Mutating an antibody Fv against APE_0207

The target is the UPF0148 protein APE_0207 from Aeropyrum pernix.

Target sequence: MGGEGPGSDDIVKKMAQLMMQGAVMLDKTCPADGLPLFKLKTGDVVCPVHGKVVIVASDEEARDVEVEEIIREVRYRAARNVMKGLEEDNVDTVSKWLGVLETAERILAIRRGSRQGQGSVRGEGRESK

Starting Fv, numbered sequentially along each chain: VH: QVQLVQSGAEVKKPGASVKVSCKASGYTFTDYIMNWVRQAPRQGLEWMGMIKPDIGLTRYAQKFKDRVTMTRDTSTSTVYMELSSLRSEDTAVYYCARANYDYFFPGAFDYWGQGTLVTVSS VL: DIVMTQTPLSLSVTPGQPASISCRSSESLLYVNFGNLLYWYLHKPGQPPQLLIYLGSKRASGVPDRFSGSGSGTDFTLKISRVEAEDVGVYYCMQGAELPKTFGGGTKVEIK

Modelled complex:
């Protein structure tokens, strides 16, 4: 198993990019590499190397988070496939993928309405100055 | 073949310092985090801290932060752990242990050095 | 700091019989991104600790399939389906979810 993380220059650049985009450096560190965690304007907490981090209390909560991420990916891919259908003037492809896109949006809306405002990460720390 | 070779046993008096080395071979030194773990006689394992060799970032357990310094030399693929103001309770076997920070295998200590016995006695 | 509570403190096992070791953390170790940041090590006298299980349930390279890890969140179990003489030593769980990394108190496994 080789080293798959970015080099030291890449890490510094990623941290700088995060701060330039308005992310706030936290006191808390990434459990895998010890780098500072950053809170994005979206509310997501990320490691510069490992991306978004989410701590959950149970497997059920973890599965809920995973399902939501899968549906978001479906939404993204459906939109791309709509664009491919348009490029080919293929109304059947466009119609099919618009249906998938609508379904994904509907599922996400339902999940948002029924979920208590959790999605928090235990790793959220005090904001660094 | 991954190998971590530590420096030899040391006997120290209270108040002295000790510096233990851990020379890595068989892998890309800067791609893995190095941890230090100790075990005092008839006690469990205790994490002391870590160093990220590519950028020199260190994190220390609060218990040791005022007395421990971890450094590395990337040209020799070696990490060092120095513990100062030694006390009798610092008598222990000290281990270096490699951890991967890969997305798929984060945090496991997959290879360990052979251990270095440090004895602190008056 | 995350407190890791390991039970029992010791086991005396007839060869060929199963063994089970429990590890409980004071806080969840489950990351959606990484899984359960829980690890099992075997420490034989005169040798460094060796990794048995990573991410709660995955066997490290070269570890026999009689070793299995299970559990999630805060409650974890290491099982040895048939204990052999070479399995003697002290077993430790470790959490990697938060610094400082912390170990359980250890479970000494002996052959009867």
């Amino acid at each position: 198993m080789g080293g798959e993380g970015p080099g030291s220059d890449d890490i510094v650049k990623k941290m700088a990019q995060l701060m330039m985009q308005g992310a706030v450096m936290l006191d808390k560190t990434c459990p895998a590499d010890g780098l500072p965690l950053f809170k994005l304007k979206t509310g997501d907490v990320v490691c510069p190397v490992h991306g978004k981090v989410v701590i959950v209390a149970s497997d059920e909560e973890a599965r809920d988070v995973e399902v939501e991420e899968i549906i978001r990916e479906v939404r993204y891919r459906a939109a791309r496939n709509v664009m491919k259908g348009l490029e080919e003037d293929n109304v059947d492809t466009v119609s099919k993928w618009l249906g998938v896109l609508e379904t994904a949006e509907r599922i996400l809306a339902i999940r948002r309405g029924s979920r208590q405002g959790q999605g928090s990460v235990r790793g959220e720390g005090r904001e660094s100055k | 073949q991954v190998q971590l070779v530590q420096s030899g046993a040391e006997v120290k008096k209270p108040g002295a310092s000790v510096k233990v080395s851990c020379k890595a071979s068989g892998y890309t030194f800067t791609d893995y985090i190095m941890n230090w773990v100790r075990q005092a006689p008839r006690q469990g394992l205790e994490w002391m801290g870590m160093i990220k060799p590519d950028i020199g970032l260190t994190r220390y357990a609060q218990k040791f932060k005022d007395r421990v310094t971890m450094t590395r030399d990337t040209s020799t693929s070696t990490v060092y752990m120095e513990l100062s103001s030694l006390r009798s309770e610092d008598t222990a076997v000290y281990y270096c242990a490699r951890a991967n920070y890969d997305y798929f295998f984060p945090g496991a200590f997959d290879y360990w050095g052979q251990g270095t016995l440090v004895t602190v006695s008056s | 700091d995350i407190v890791m509570t390991q039970t029992p403190l010791s086991l005396s096992v007839t060869p060929g019989q199963p063994a089970s070791i429990s590890c409980r953390s004071s806080e969840s170790l489950l990351y959606v991104n990484f899984g359960n940041l829980l690890y099992w090590y075997l420490h034989k006298p005169g040798q460094p600790p060796q990794l048995l299980i990573y991410l709660g349930s995955k066997r490290a390279s070269g570890v026999p399939d009689r070793f299995s890890g299970s559990g999630s969140g805060t409650d974890f179990t290491l099982k040895i389906s048939r204990v052999e003489a070479e399995d003697v030593g002290v077993y430790y769980c470790m959490q990697g979810a938060e610094l400082p990394k912390t170990f359980g108190g250890g479970t000494k496994v002996e052959i009867k």

Every structure and binding effect described here comes from computation, and none has been measured.

Trial 1. H:K52I replaces a lysine in CDR-H2 with a branched hydrophobic side chain. The starting Fv has no reliable placement on the target, so the lysine has no contacts to assign. The mutant is predicted to bind worse. It cannot be placed reliably either, which leaves the loss unexplained. The starting design remains the reference, the design on which the next trial builds.

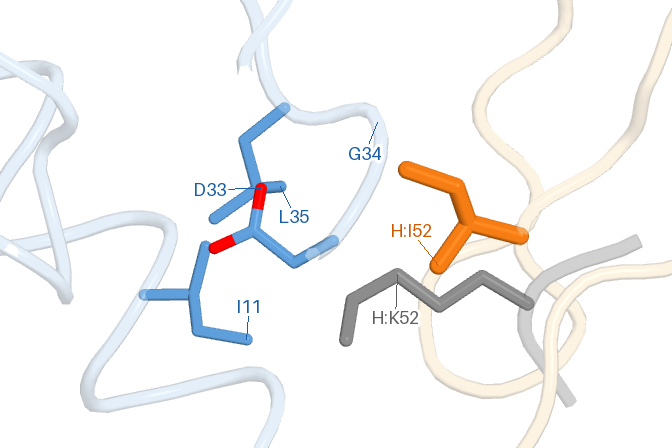
H:K52I with target I11, D33, G34 and L35; in close-ups the old side chain is gray, the new one orange and target residues blue. Here and below, any dashes link polar atoms that lie close in one sampled model; the discussion ignores those that don't recur across predictions.

Trial 2. L:N33R puts a long, positive side chain into CDR-L1, again with no dependable contacts for the old residue. Predicted affinity is far higher, and this becomes the reference. The complex now has a defined arrangement, in which the arginine forms a salt bridge with target E69, lies against E66 and hydrogen bonds to the backbone of target K52. Its reach and charge probably let it link an acidic helix face to the neighboring loop.

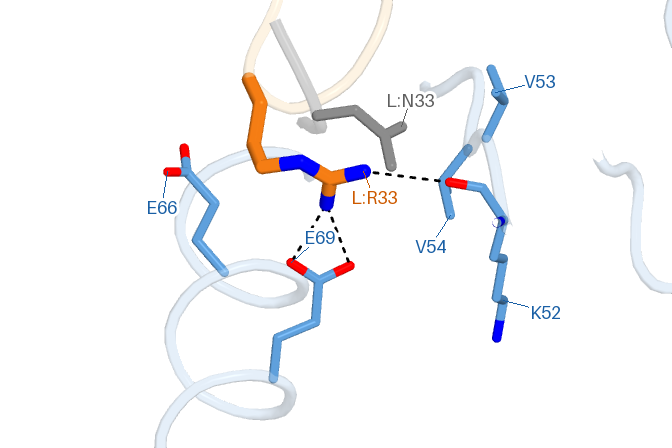
L:N33R with target K52, V53, V54, E66 and E69.

Trial 3. L:L37I moves the branch point of a CDR-L1 side chain that rests on target P31. The mutation is predicted to be tolerated, with no gain, and is not kept. Isoleucine still meets P31, and a few contacts change elsewhere. The proline ring apparently accepts either aliphatic shape.

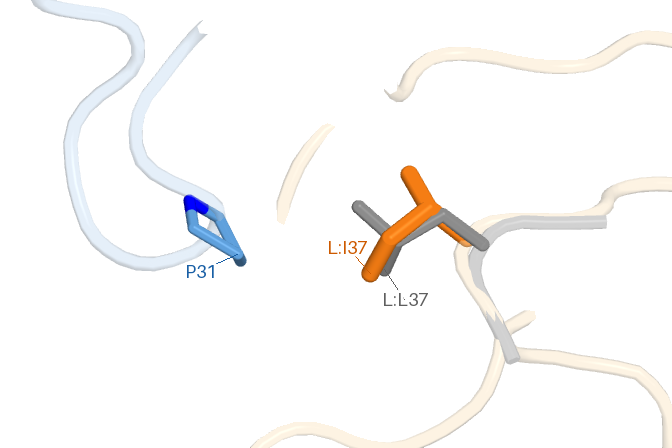
L:L37I beside target P31.

Trial 4. H:K52R comes together with L:A97S in CDR-L3. The lysine lies against target L35, and the alanine makes a main-chain hydrogen bond with target T29. Predicted affinity is about the same, so the reference stands. The Fv shifts: the arginine bonds to the backbone of target D33, the serine only grazes P31 and I55, and H:R59 loses its salt bridge to target D27. Gains and losses may cancel, but the two mutations cannot be judged separately here.

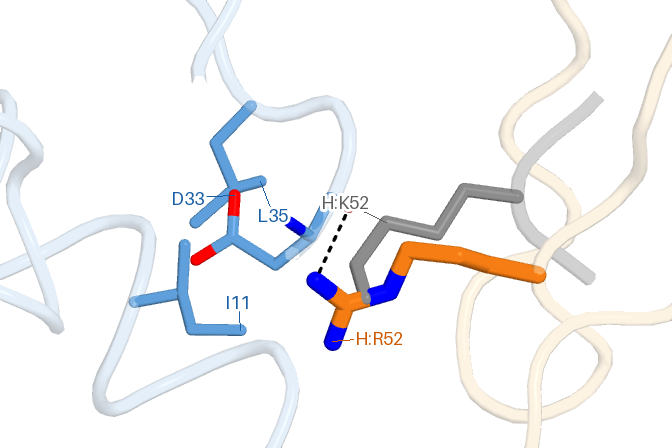
H:K52R with target I11, D33 and L35.

Trial 5. L:V32L adds a carbon to a CDR-L1 valine that pairs its backbone with target V54 and nestles among V54, V56, A62, V65 and E66. The result is a far poorer predicted binder and is discarded. No reliable complex remains. The likely reason is that the largely hydrophobic niche between target loop and helix fits valine closely, so a longer side chain would pry the paired backbones apart.

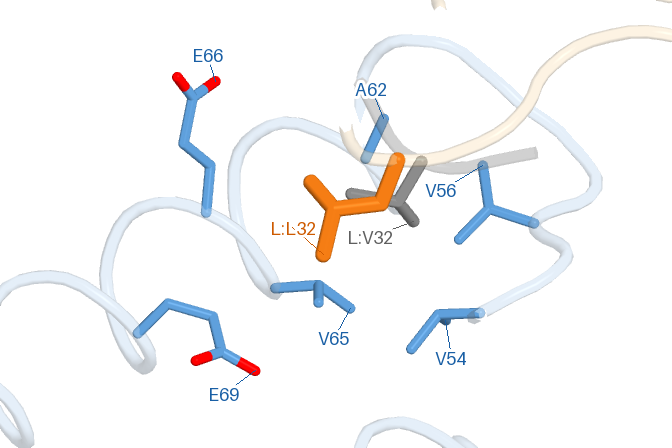
L:V32L among target V54, V56, A62, V65, E66 and E69.

Trial 6. L:F34I removes a CDR-L1 aromatic ring that covers target P31 and A32. This design is predicted to bind worse, and the phenylalanine stays. Isoleucine reaches only P31. Despite new heavy-chain contacts, the hydrogen bonds from L:R33 to target K52 and from L:A97 to target T29 disappear. A broad, flat ring probably suits this proline and alanine surface better than a compact branch.

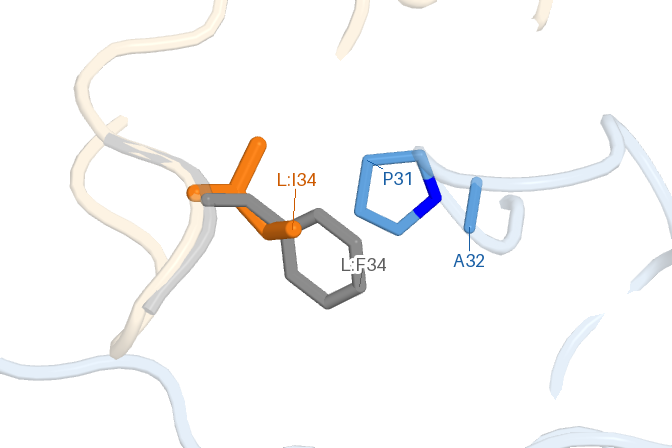
L:F34I beside target P31 and A32.

Trial 7. H:D102S takes the charge off a CDR-H3 residue that only brushes target P31 and A32. Predicted affinity is lower, so the reference is unchanged. The serine has no persistent contact with the target, and L:R33 loses its bond to the target K52 backbone. Direct contacts explain little here; the aspartate may help hold the binder's loops in shape.

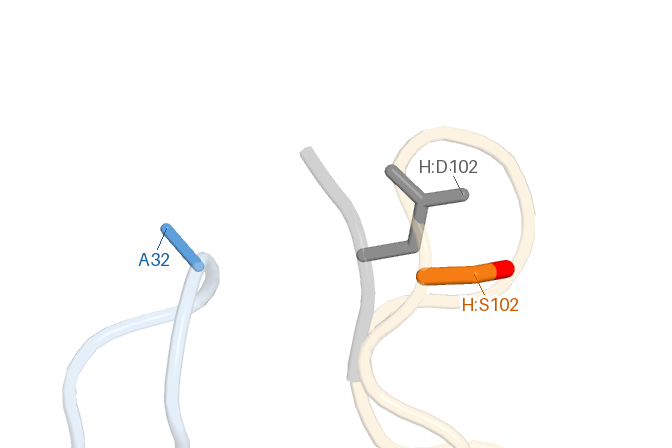
H:D102S near target A32.

Trial 8. L:L37A trims the leucine lying on target P31 to a methyl group. The truncation is predicted to be tolerated, though it is not carried forward. Alanine no longer holds on to the proline, while the heavy chain trades contacts at target G34, L35 and S8 for others at G2 and E4. The leucine's contact seems dispensable, unless those new interactions mask its loss.

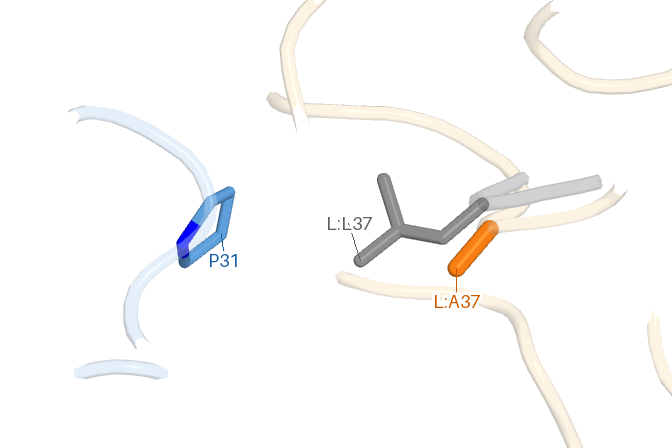
L:L37A with target P31.

Trial 9. H:K52R is now paired with H:Y103D in CDR-H3. In the reference the lysine touches target L35 and the tyrosine just skims target A32. The pair leaves predicted affinity essentially unchanged and is set aside. The arginine again bonds to the target D33 backbone, and the aspartate hydrogen bonds to target H50. As in trial 4, the Fv moves and H:R59 loses its salt bridge, which suggests that the shared H:K52R drives the rearrangement.

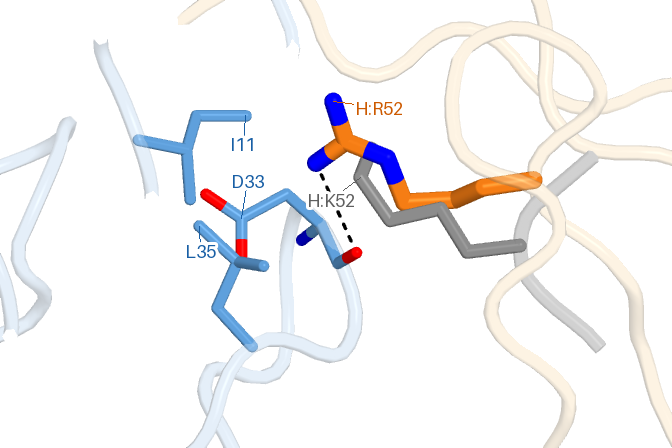
H:K52R near target I11, D33 and L35.

Trial 10. L:L30F and L:V32Y put aromatic rings at two CDR-L1 positions. The leucine pairs its backbone with target V56 and touches V56, S58 and D59, while the valine pairs with target V54 and fills the niche beside it. Together they are predicted to be severely damaging, and neither is kept. The Fv loses its defined position. Crowding at L:32 would agree with trial 5, but the share due to L:L30F is unknown.

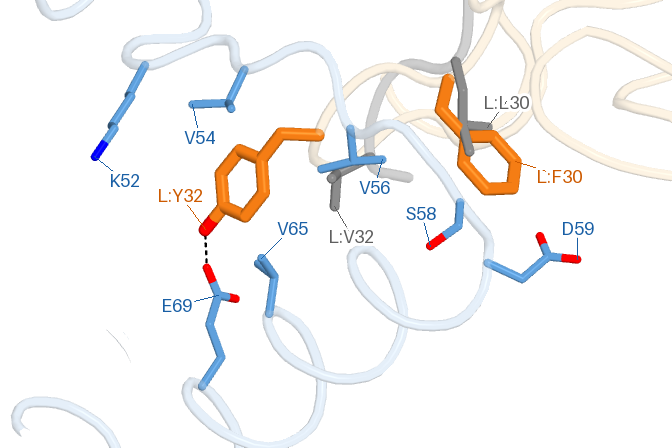
L:L30F and L:V32Y with target K52, V54, V56, S58, D59, V65 and E69.

Trial 11. H:Y103D is combined with L:L37I, replacing the tyrosine at the edge of target A32 and the leucine on target P31. This is a slightly better predicted binder and becomes the reference. Isoleucine keeps the proline contact, and the aspartate finds no lasting partner. Elsewhere H:I55 reaches target V12, and the L:G96 backbone bonds to target T29. Since L:L37I alone is neutral, the small gain may come indirectly from H:Y103D or from the combination.

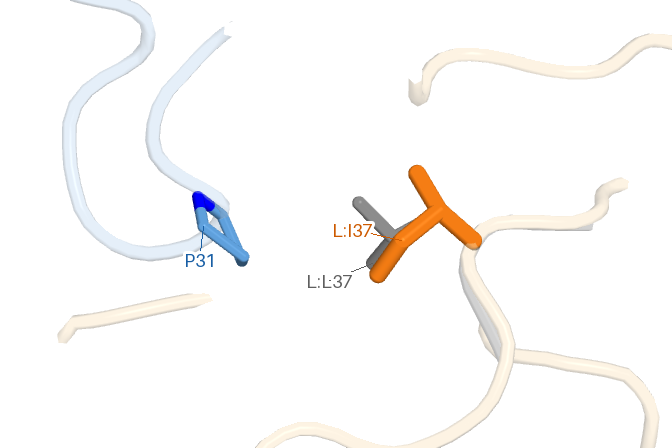
L:L37I next to target P31.

Trial 12. L:L30V shortens the leucine that runs along target V56, S58 and D59. Predicted binding hardly changes, and the leucine is retained. Valine preserves the main-chain bond to V56 and still touches V56 and S58. It lets go of D59, which gains a hydrogen bond from L:N36. The backbone pairing probably matters more here than the full length of the side chain.

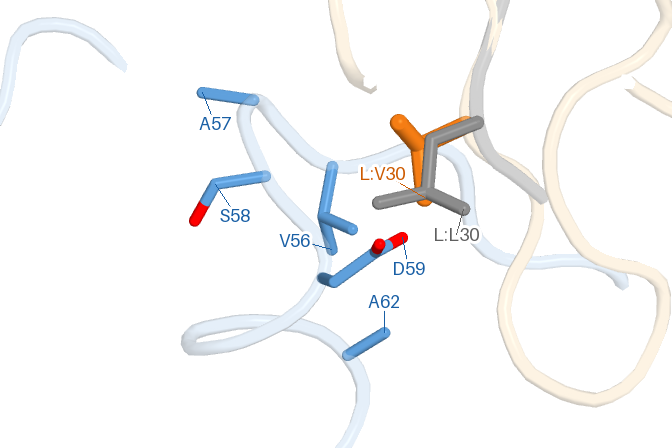
L:L30V with target V56, A57, S58, D59 and A62.

Trial 13. L:E98Q neutralizes a CDR-L3 glutamate that lies against target D27 and forms a salt bridge with target K28. The amide is predicted to be tolerated, without displacing the reference. Glutamine touches both residues and hydrogen bonds to K28. The charge appears optional, perhaps because attraction to the lysine is partly offset by repulsion from the adjacent aspartate.

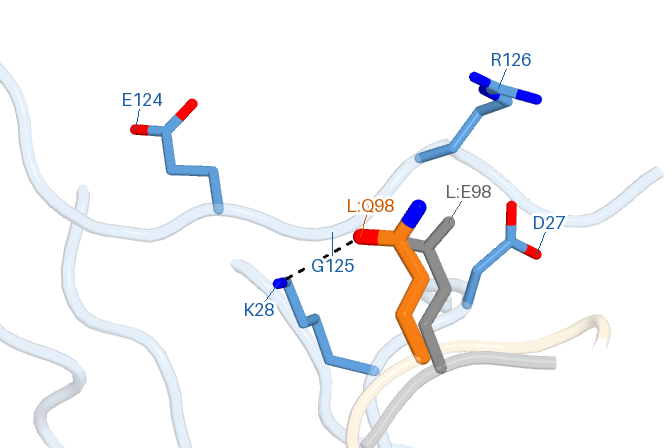
L:E98Q with target D27, K28, E124, G125 and R126.

Trial 14. H:L57I reshapes a CDR-H2 leucine that sits on target P36. The mutant is predicted to bind about as well as the reference and is not adopted. Isoleucine touches target M15 instead, and the heavy chain gains contacts at target G2 and G3 while CDR-L1 loses some. This looks like an even exchange of one hydrophobic partner for another.

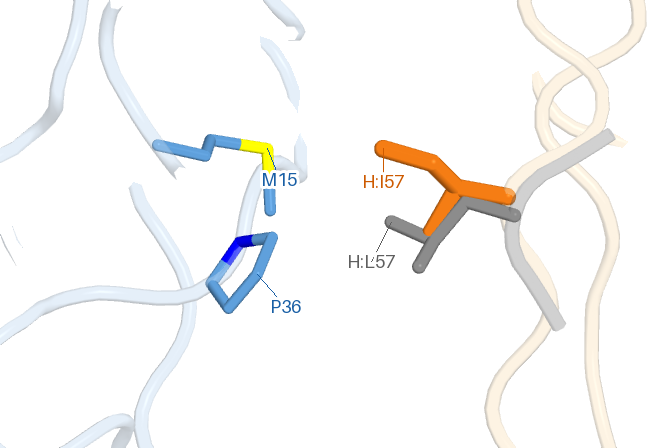
H:L57I with target M15 and P36.

Trial 15. L:A97S, this time alone, adds a hydroxyl to the alanine whose backbone pairs with target T29. The mutation is predicted to be advantageous and joins the reference. Serine keeps the same main-chain bond and nothing changes elsewhere, so the contacts do not explain the gain. The hydroxyl might steady CDR-L3, a benefit that the shifted arrangement of trial 4 could have hidden.

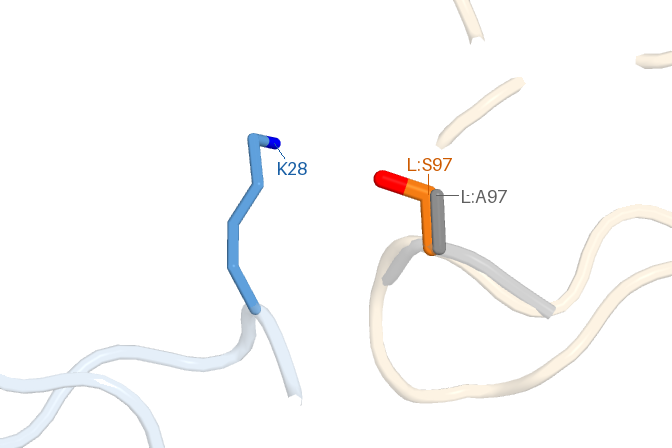
L:A97S near target K28.

Trial 16. L:Y31E substitutes a carboxylate for the CDR-L1 ring that lies across target P31, V53 and I55. Predicted affinity is far lower, and the tyrosine stays. The mutant has no trustworthy placement on the target. The ring probably ties two target loop segments together through their nonpolar side chains, whereas glutamate offers less surface and would be costly to bury there.

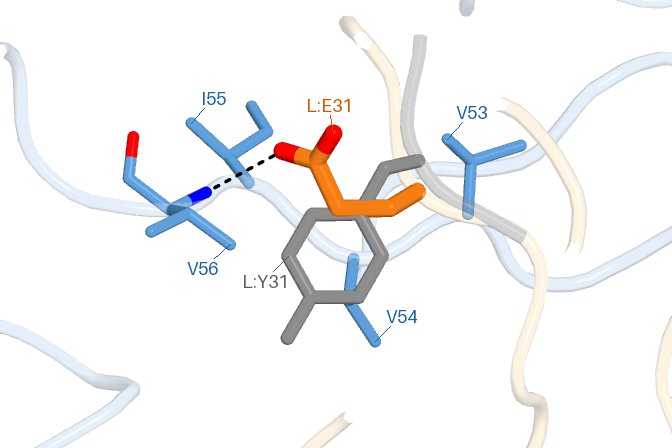
L:Y31E with target V53, V54, I55 and V56, the old binder superposed on the new pose.

Trial 17. L:I37H brings an imidazole to the position where isoleucine touches target P31. The result is a poorer predicted binder, so the reference holds. Histidine still meets the proline. L:R33 loses its bond to the target K52 backbone, but that also happens without penalty in trials 13 and 14. Since leucine, isoleucine and alanine are all accepted, the polarity or rigid shape of the ring is the likelier problem.

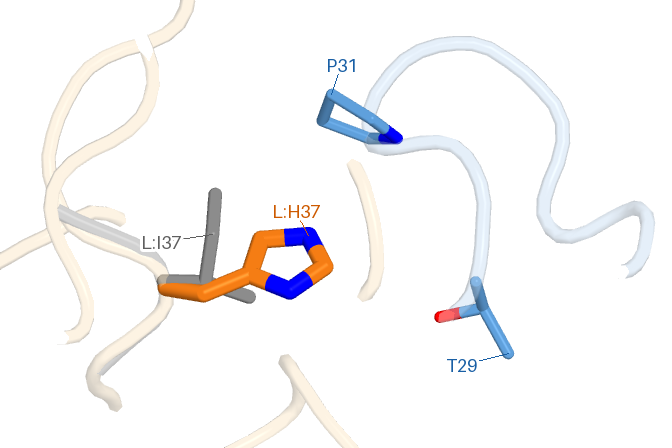
L:I37H with target T29 and P31.

Trial 18. H:Y101P replaces a CDR-H3 tyrosine that spans target P31, A32, D33 and G34. The mutation is predicted to be damaging and is dropped. Proline makes no sustained contact, and other heavy-chain residues rearrange, with H:I55 leaving target V12 and H:L57 leaving target P36. Both the missing ring and proline's constraint on the backbone may contribute.

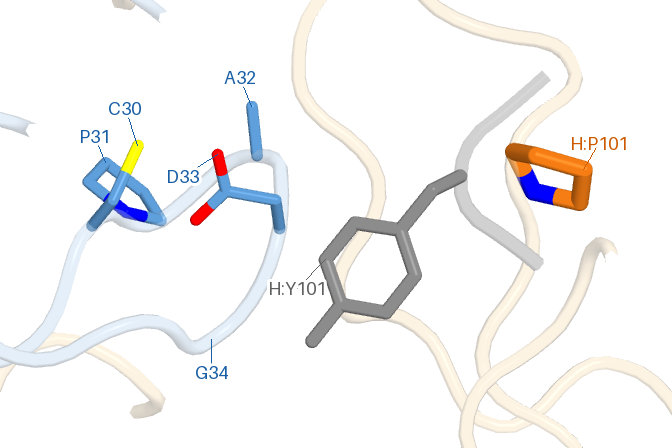
H:Y101P with target C30, P31, A32, D33 and G34.

Trial 19. L:R33N restores the starting asparagine in place of the arginine that engages target E69, E66 and the K52 backbone. The reversion is predicted to bind worse, and the arginine is kept. Asparagine only grazes E66, with neither the salt bridge nor the hydrogen bond, which supports the case for length and positive charge. The complex stays defined, however, so the mutations adopted since trial 2 may help hold it in place.

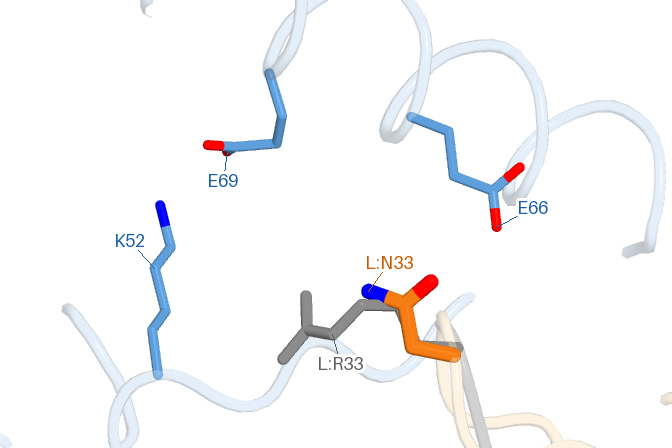
L:R33N with target K52, E66 and E69.

The best design is the reference from trial 15, carrying L:N33R, L:L37I, L:A97S and H:Y103D. It is predicted to bind far better than the start, although confidence in its modelled interface is only moderate.

Final Fv: VH: QVQLVQSGAEVKKPGASVKVSCKASGYTFTDYIMNWVRQAPRQGLEWMGMIKPDIGLTRYAQKFKDRVTMTRDTSTSTVYMELSSLRSEDTAVYYCARANYDDFFPGAFDYWGQGTLVTVSS VL: DIVMTQTPLSLSVTPGQPASISCRSSESLLYVRFGNILYWYLHKPGQPPQLLIYLGSKRASGVPDRFSGSGSGTDFTLKISRVEAEDVGVYYCMQGSELPKTFGGGTKVEIK

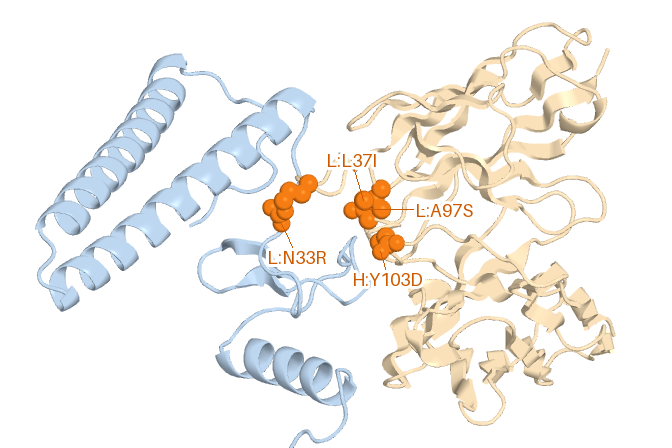
The whole final complex, with the target pale blue, the binder pale orange and side chains that differ from the start as orange spheres.

The predictions favor a binder anchored by CDR-L1, with the backbones of L:30 and L:32 paired to target V56 and V54. They call for a compact valine at L:32, aromatic rings at L:31 and L:34 around target P31, and an arginine at L:33 that reaches the acidic helix at E66 and E69. Leucine or valine serves at L:30, and a small or medium aliphatic residue at L:37.

In CDR-L3, which bonds through its backbone to target D27 and T29, the models prefer serine to alanine at L:97 and accept glutamate or glutamine at L:98 opposite target K28. In CDR-H3 they favor tyrosine at H:101, over target P31 to G34, and aspartate at H:102 despite its scant contact. Aspartate at H:103 is at most a small help, and H:57 takes leucine or isoleucine.

The largest predicted penalties come from extra bulk at L:32 and a negative charge at L:31. Histidine at L:37, isoleucine at L:34 and proline at H:101 are also best avoided, as is isoleucine at H:52, though that is tested only in the starting design. New contacts near the target's N terminus bring no consistent predicted gain, so the close fit of CDR-L1 comes first.